The target was a PqqD family protein from Bacteriovoracales, possibly a single domain of it: MANEGSHLGGNMLTKVGKLKTAEENGPIILENAEGKNYEVNSVIAFVWGKLDGATTDDKISEELSTIAQIENKEAQNVVTEAIKALQDVELVEAQA

The starting antibody Fv (numbered sequentially along each chain, with H: and L: marking its residues and the target's left unprefixed): VH: QVQLVQSGAEVKKPGASVKVSCKASGYTFTSFNLHWVRQAPGQGLEWIGKIYAGTGNTHFNQKFEDRATLTVDRSTSTVYMELSSLRSEDTAVYYCAKLSFSSRNYWGQGTTVTVSS VL: DIQMTQSPSSLSASVGDRVTITCRTSGNIIAGWAWYQQKPGKAPKLLIYNTYNLEDAVPSRFSGSGSGTDYTLTISSLQPEDFATYYCQHQDLYTVTFGGGTKVEIK

All structures and effects on binding were computed, and none was measured.

The first mutant was H:N33D. In the starting design, which served as the reference, H:Asn33 made a hydrogen bond to the backbone of Ala68. The variant's predicted affinity for the target decreased sharply. It could not be placed reliably on the target. Aspartate has no amide to donate a hydrogen bond, and its negative charge was probably unwelcome near backbone carbonyls.

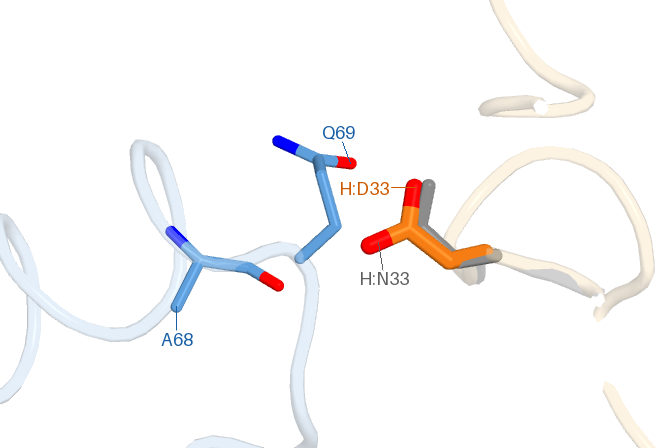
H:N33D overlaid on the reference pose near Ala68 and Gln69, with the old side chain gray, the new one orange and the target's residues blue. These views use one predicted model apiece and draw its polar contacts as dashes; the text follows the consensus of the predictions, so the two can differ.

In H:Y52F/H:S100Y/L:D92V, the original residues had rested on Gln69, hydrogen-bonded to Glu74 and contacted Ser42, respectively. Computed against the reference, the outcome was strongly negative for binding. No dependable complex emerged. Trading small polar residues for bulky or nonpolar ones may have suited these polar partners poorly, but the mutations could not be judged separately.

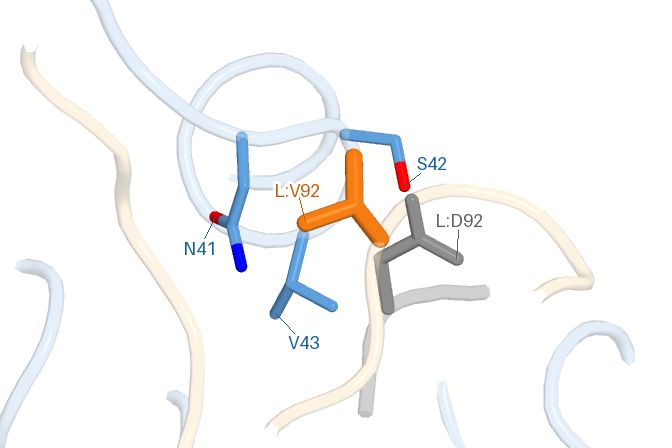
L:D92V overlaid on the reference pose beside Asn41, Ser42 and Val43.

L:N50Y put an aromatic ring in place of an asparagine that lay against Glu81. Versus the reference, it was predicted to bind worse. The tyrosine reached both Val78 and Glu81, but L:Ile29 lost its backbone hydrogen bond with Asn41, and L:Ile30 lost contact with that residue too. The ring apparently gained its contact at the expense of neighboring CDR-L1.

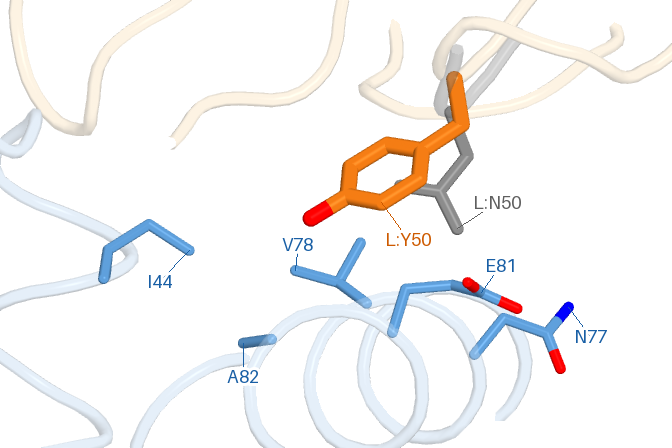
L:N50Y with Val78, Glu81 and Ala82.

L:I29V shortened a side chain that sat among Tyr38, Val40, Ile44 and Val89, while its backbone paired with Glu39 and Asn41. The variant's modelled affinity decreased. Valine touched only Asn41, and the loop shifted, with L:Asn28 taking over the backbone bond to Asn41 and L:Ile30 meeting Ile44. The likely cost was leaving the hydrophobic pocket poorly filled.

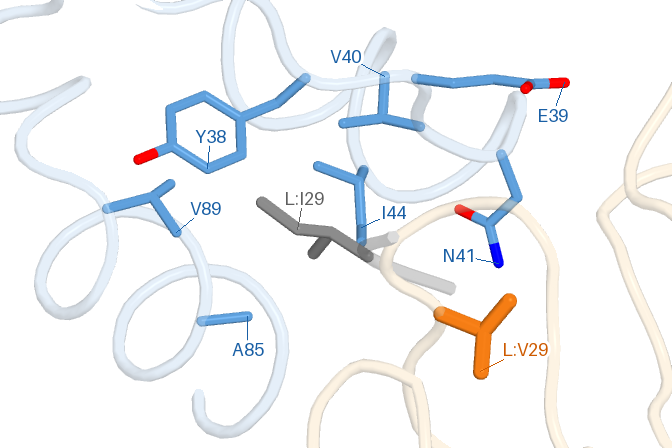
L:I29V with Tyr38, Val40, Asn41, Ile44 and Val89.

H:F32Y/H:S103A/L:I29Y changed the same pocket residue, along with a phenylalanine lying on Glu71 and a serine that grazed Glu74. The computed outcome relative to the reference was negative for binding. H:Tyr32 added a hydrogen bond to Glu71, and H:Ala103 stayed marginal. L:Tyr29 lay along Glu39, Val40 and Asn41, away from Ile44 and Val89, and L:Ser26 lost its bond to Glu39. A poor fit of the ring in the pocket was plausible, though this mutant did not isolate it.

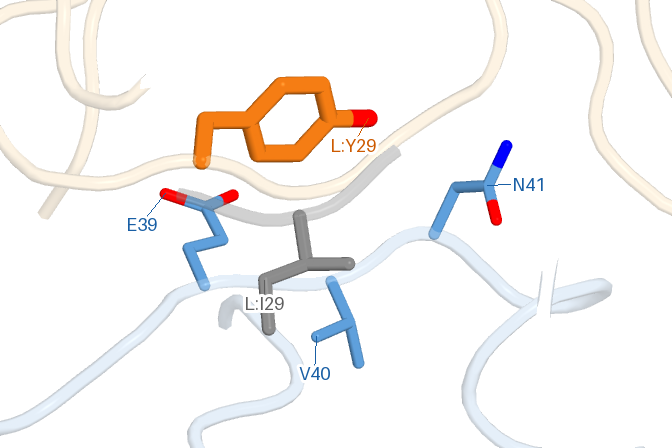
L:I29Y near Glu39, Val40 and Asn41, with the old binder overlaid on the new pose.

L:I29K replaced the isoleucine between Tyr38, Val40, Ile44 and Val89 with lysine. Compared with the reference, it was expected to bind much worse. Its position on the target was uncertain. Burying a charge among these hydrophobic side chains would probably be costly, even with acidic Glu39 nearby.

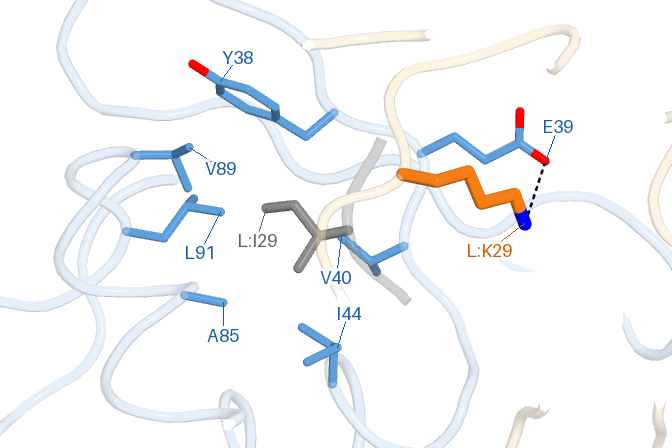
L:I29K with Tyr38, Glu39, Val40, Ile44 and Val89.

H:F32W/L:I30V/L:Q91E altered residues that had contacted Glu71, contacted Asn41, and brushed Asn41 and Val43, in that order. Predicted affinity for the target fell steeply. There was no trustworthy structure to inspect. The bulk of tryptophan or the extra negative charge facing an acidic target could have been responsible, but no single mutation could be blamed.

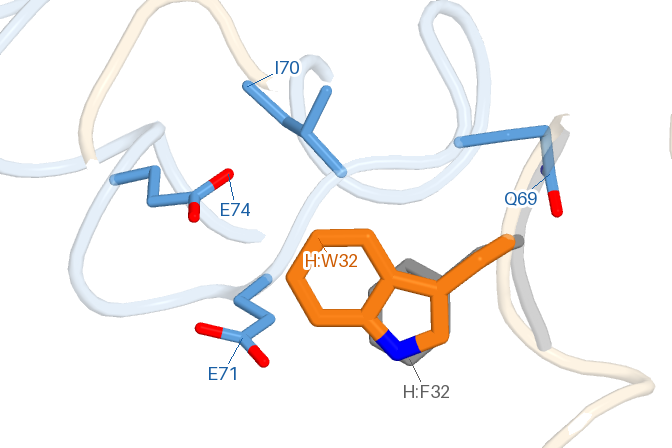
H:F32W overlaid on the reference pose near Gln69, Ile70, Glu71 and Glu74.

L:G27D added a side chain where glycine had only just reached Glu39. Set against the reference, the calculation came out strongly negative for binding. The mutant found no well-defined binding mode. Repulsion from Glu39 was one possible cause, and another was that the loop needed glycine's small size and backbone freedom.

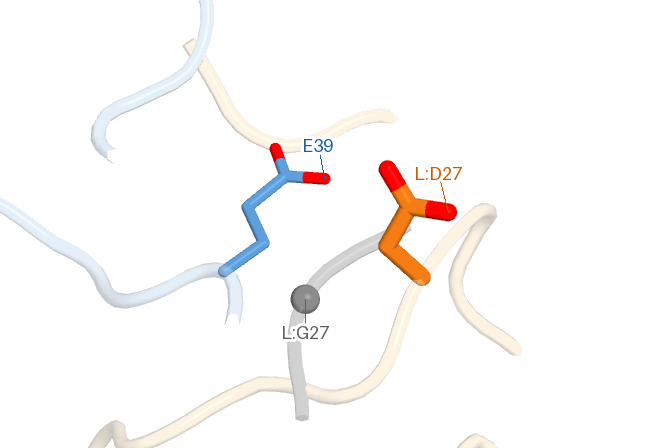
L:G27D overlaid on the reference pose beside Glu39.

L:L93A trimmed a leucine that nestled against Ser42, Val43 and Ile67 and made a backbone hydrogen bond to Ser42. Versus the reference, it was predicted to bind far worse. The modelled complex was unreliable. Since alanine could in principle make the same backbone bond, the missing hydrophobic bulk was the likelier cause.

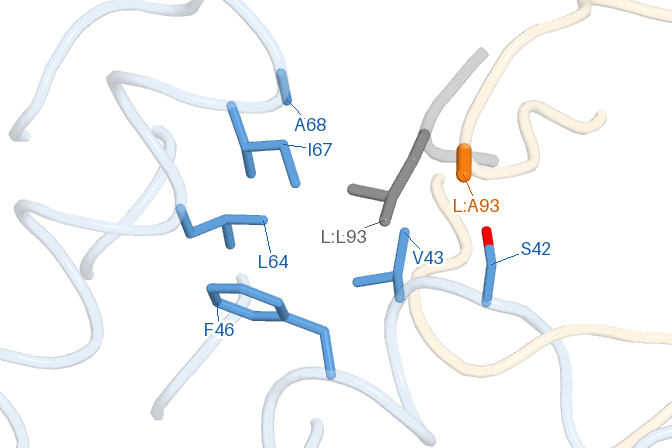
L:L93A overlaid on the reference pose with Ser42, Val43, Phe46, Leu64 and Ile67.

H:N33F removed the amide that bonded to the Ala68 backbone. The variant's computed affinity was roughly maintained. The ring settled against Gln69, and CDR-L1 made new contacts with Asn41, while the contacts of H:Phe32 with Glu71, H:Phe101 with Val78 and L:Asn28 with Tyr38 disappeared. The hydrogen bond thus seemed replaceable, which pointed to charge as the trouble with aspartate here.

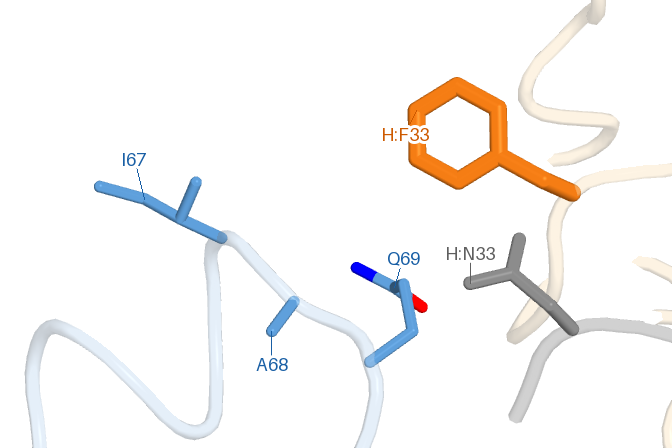
H:N33F with Ile67, Ala68 and Gln69.

H:F32Y, this time alone, added a hydroxyl to the ring that lay on Glu71. Computed against the reference, the outcome was essentially flat for binding. The tyrosine kept that contact and hydrogen-bonded to Glu71, while L:Ser26 lost its bond to Glu39. The two changes may have cancelled, and a bond to an exposed carboxylate often gains little over water. The result also made H:F32Y an unlikely cause of the decline in the triple mutant that contained it.

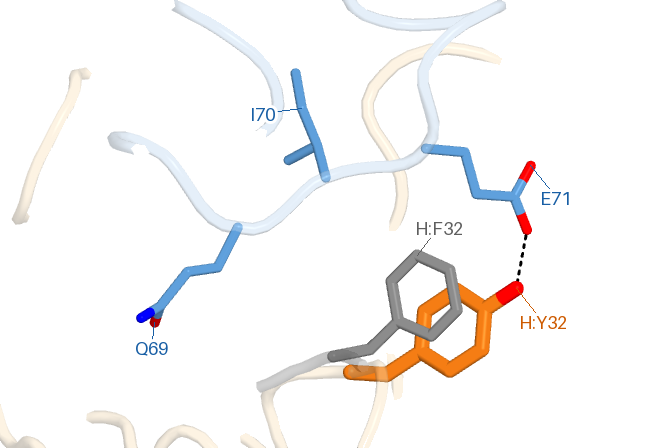
H:F32Y with Gln69, Ile70 and Glu71.

H:S100N/L:N50M/L:Y94L replaced the serine bonded to Glu74, the asparagine against Glu81 and a tyrosine that skimmed Ile67. Relative to the reference, it was expected to bind much worse. No clear placement was obtained, so contacts could not explain the result. This was the second sharply lower prediction for a mutant that enlarged H:Ser100, although other mutations were present both times.

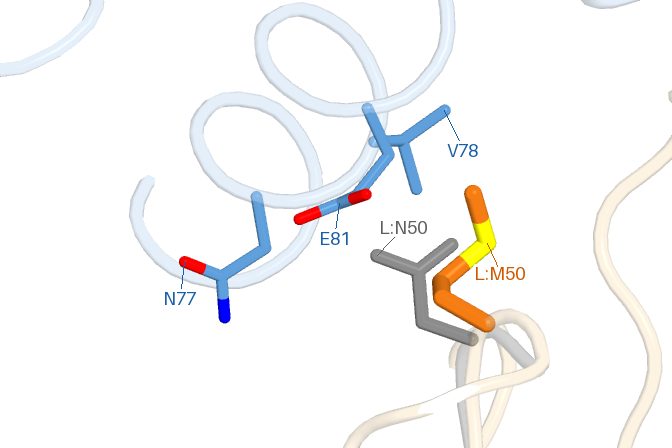
L:N50M with Asn77, Val78 and Glu81.

L:I29R introduced arginine where isoleucine had occupied the pocket of Tyr38, Val40, Ile44 and Val89. The variant's predicted affinity dropped greatly. As with lysine, the binding mode was unresolved, again suggesting that the pocket rejected a long, charged side chain.

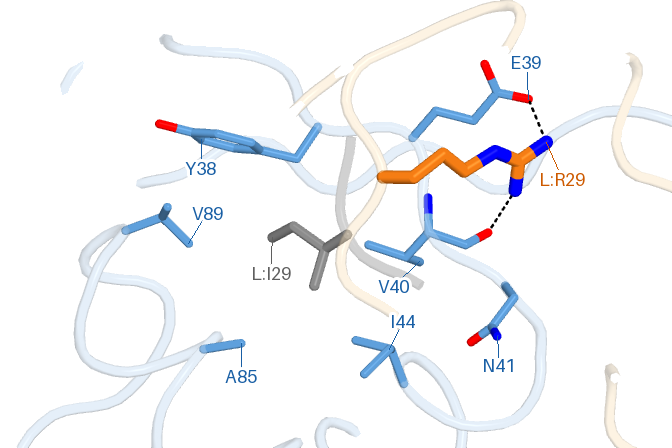
L:I29R with Tyr38, Val40, Asn41, Ile44 and Val89.

H:S102Q/L:A31V/L:N50Y enlarged three residues. The serine had touched Glu74, and the asparagine Glu81. The alanine had sat against Val43 and Ile44, with a backbone hydrogen bond to Asn41. The modelled outcome versus the reference was negative for binding. H:Gln102 made only glancing contact with Glu74 and Asn77, L:Val31 met Val43 and Val78, and L:Tyr50 stayed on Glu81. H:Phe101 gained a backbone bond to Glu74 but left Val43, and both L:Ile29 and L:Val31 lacked the earlier backbone bonds to Asn41. L:N50Y had lowered the prediction alone and may have accounted for this result too.

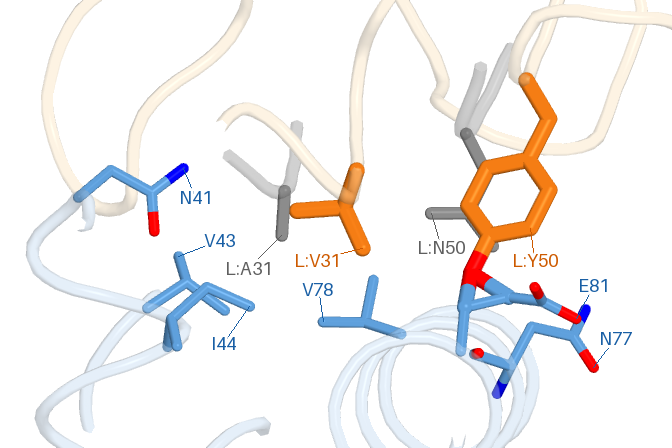
L:A31V/L:N50Y with Asn41, Val43, Ile44, Val78 and Glu81.

L:N28L replaced an asparagine that leaned on Tyr38 and hydrogen-bonded to the Glu39 backbone through both its side chain and its own backbone. Versus the reference, it was predicted to bind better, and it became the new reference. L:Leu28 contacted Tyr38, Val40 and Val89 and paired its backbone with both Glu39 and Asn41, largely taking over the role of L:Ile29. That residue moved to Asn41, L:Ile30 reached Ile44, and H:Ser102 gained a backbone bond to Glu74. The loop had shifted much as in L:I29V, but now had a leucine to fill the pocket, which probably made the difference.

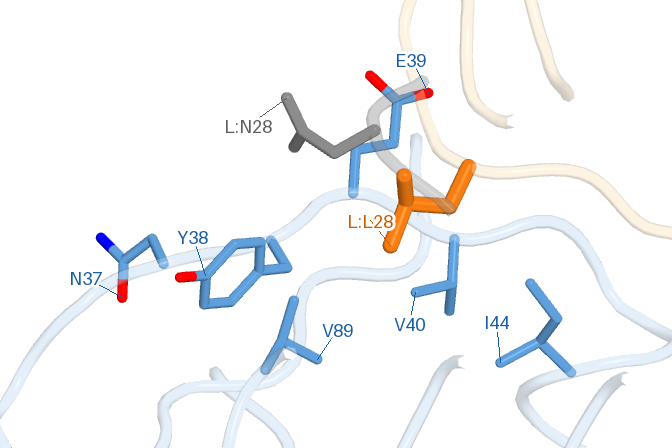
L:N28L with Tyr38, Glu39, Val40, Ile44 and Val89.

L:G27H, made on the L:N28L background, changed the glycine lying lightly against Glu39. The variant's computed affinity decreased sharply. Histidine contacted Glu39 and Val40, but L:Ile2 came away from Glu39 and L:Asp92 lost a hydrogen bond to Asn41. As both an acidic and a largely neutral replacement had fared badly, this position probably needed glycine's compactness or flexibility.

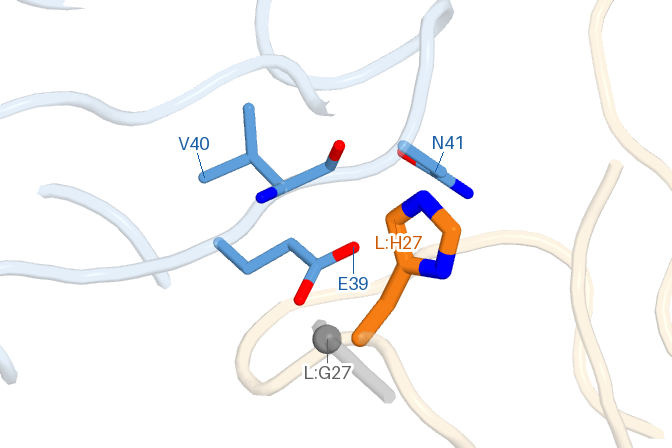
L:G27H with Glu39, Val40 and Asn41.

L:I30V removed a methyl group from a residue that now lay against Ile44, Glu81 and Ala82. Computed against the reference, the outcome was strongly positive for binding, and the mutation was carried forward with L:N28L. Valine kept those contacts and added Val43, while L:Asp1 gained a backbone hydrogen bond with Gly26. The smaller side chain may have seated more snugly between the target's helices, though the contact changes were modest for so large an effect. The same mutation had appeared in a poorly ranked triple mutant, but with other mutations and starting from a loop in which this residue faced Asn41.

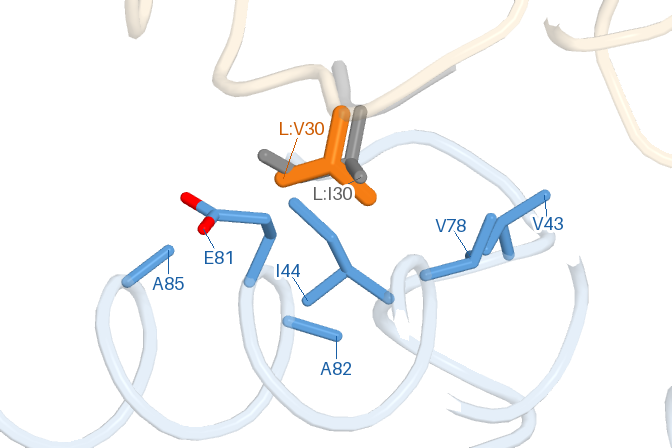
L:I30V with Val43, Ile44, Glu81 and Ala82.

H:S31H/H:F32N/H:Y52Q changed a serine that grazed Gln69, a phenylalanine that no longer had a steady target contact, and a tyrosine resting on Gln69. Versus the reference, it was predicted to bind better, and all three mutations were kept. H:Gln52 stayed against Gln69 and added a hydrogen bond to the Ile67 backbone, while H:His31 and H:Asn32 only brushed the loop from Gln69 to Glu71. H:Thr55 reached Gln69, H:Phe101 regained Val78, and H:Ser103 bonded to Glu74 as H:Ser102 let go. A flexible amide plausibly suited the exposed backbone at this helix end, but the gain belonged to the three mutations together.

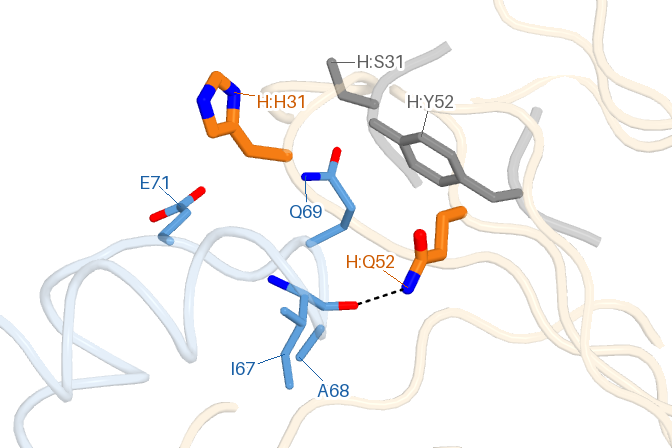
H:Y52Q/H:S31H with Ile67, Ala68, Gln69 and Glu71.

The best design overall combined L:N28L, L:I30V and H:S31H/H:F32N/H:Y52Q. It had a confidently modelled interface and was predicted to bind far better than the start: VH: QVQLVQSGAEVKKPGASVKVSCKASGYTFTHNNLHWVRQAPGQGLEWIGKIQAGTGNTHFNQKFEDRATLTVDRSTSTVYMELSSLRSEDTAVYYCAKLSFSSRNYWGQGTTVTVSS VL: DIQMTQSPSSLSASVGDRVTITCRTSGLIVAGWAWYQQKPGKAPKLLIYNTYNLEDAVPSRFSGSGSGTDYTLTISSLQPEDFATYYCQHQDLYTVTFGGGTKVEIK

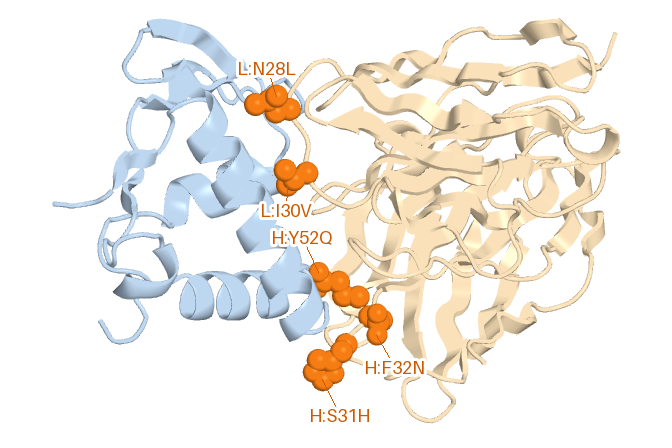
The whole final complex, with the target pale blue, the binder pale orange and the side chains that differ from the start as orange spheres.

The predictions favored a CDR-L1 that paired its backbone with Glu39 and Asn41 and filled the pocket at Tyr38, Val40 and Val89 with a branched aliphatic side chain, best supplied by L:Leu28. Around it they favored glycine at L:27 and the compact L:Val30 against Ile44, Glu81 and Ala82. L:Leu93 provided hydrophobic bulk at Ser42 and Ile67, and the polar L:His90 and L:Asp92 bonded to the stretch beginning at Asn41. On the heavy chain, H:Phe101, never mutated, covered Ile70, Glu74 and Val78, and H:Ser103 bonded to Glu74. Neutral amides at H:33 and H:52 met the backbone from Ile67 to Gln69, although phenylalanine was tolerated at H:33.

The predictions disfavored charged residues or valine at L:29 while it held the pocket, aspartate or histidine at L:27, aspartate at H:33, tyrosine at L:50 and alanine at L:93. Extra contacts were not enough when they came with a loosened hold on Glu39 and Asn41.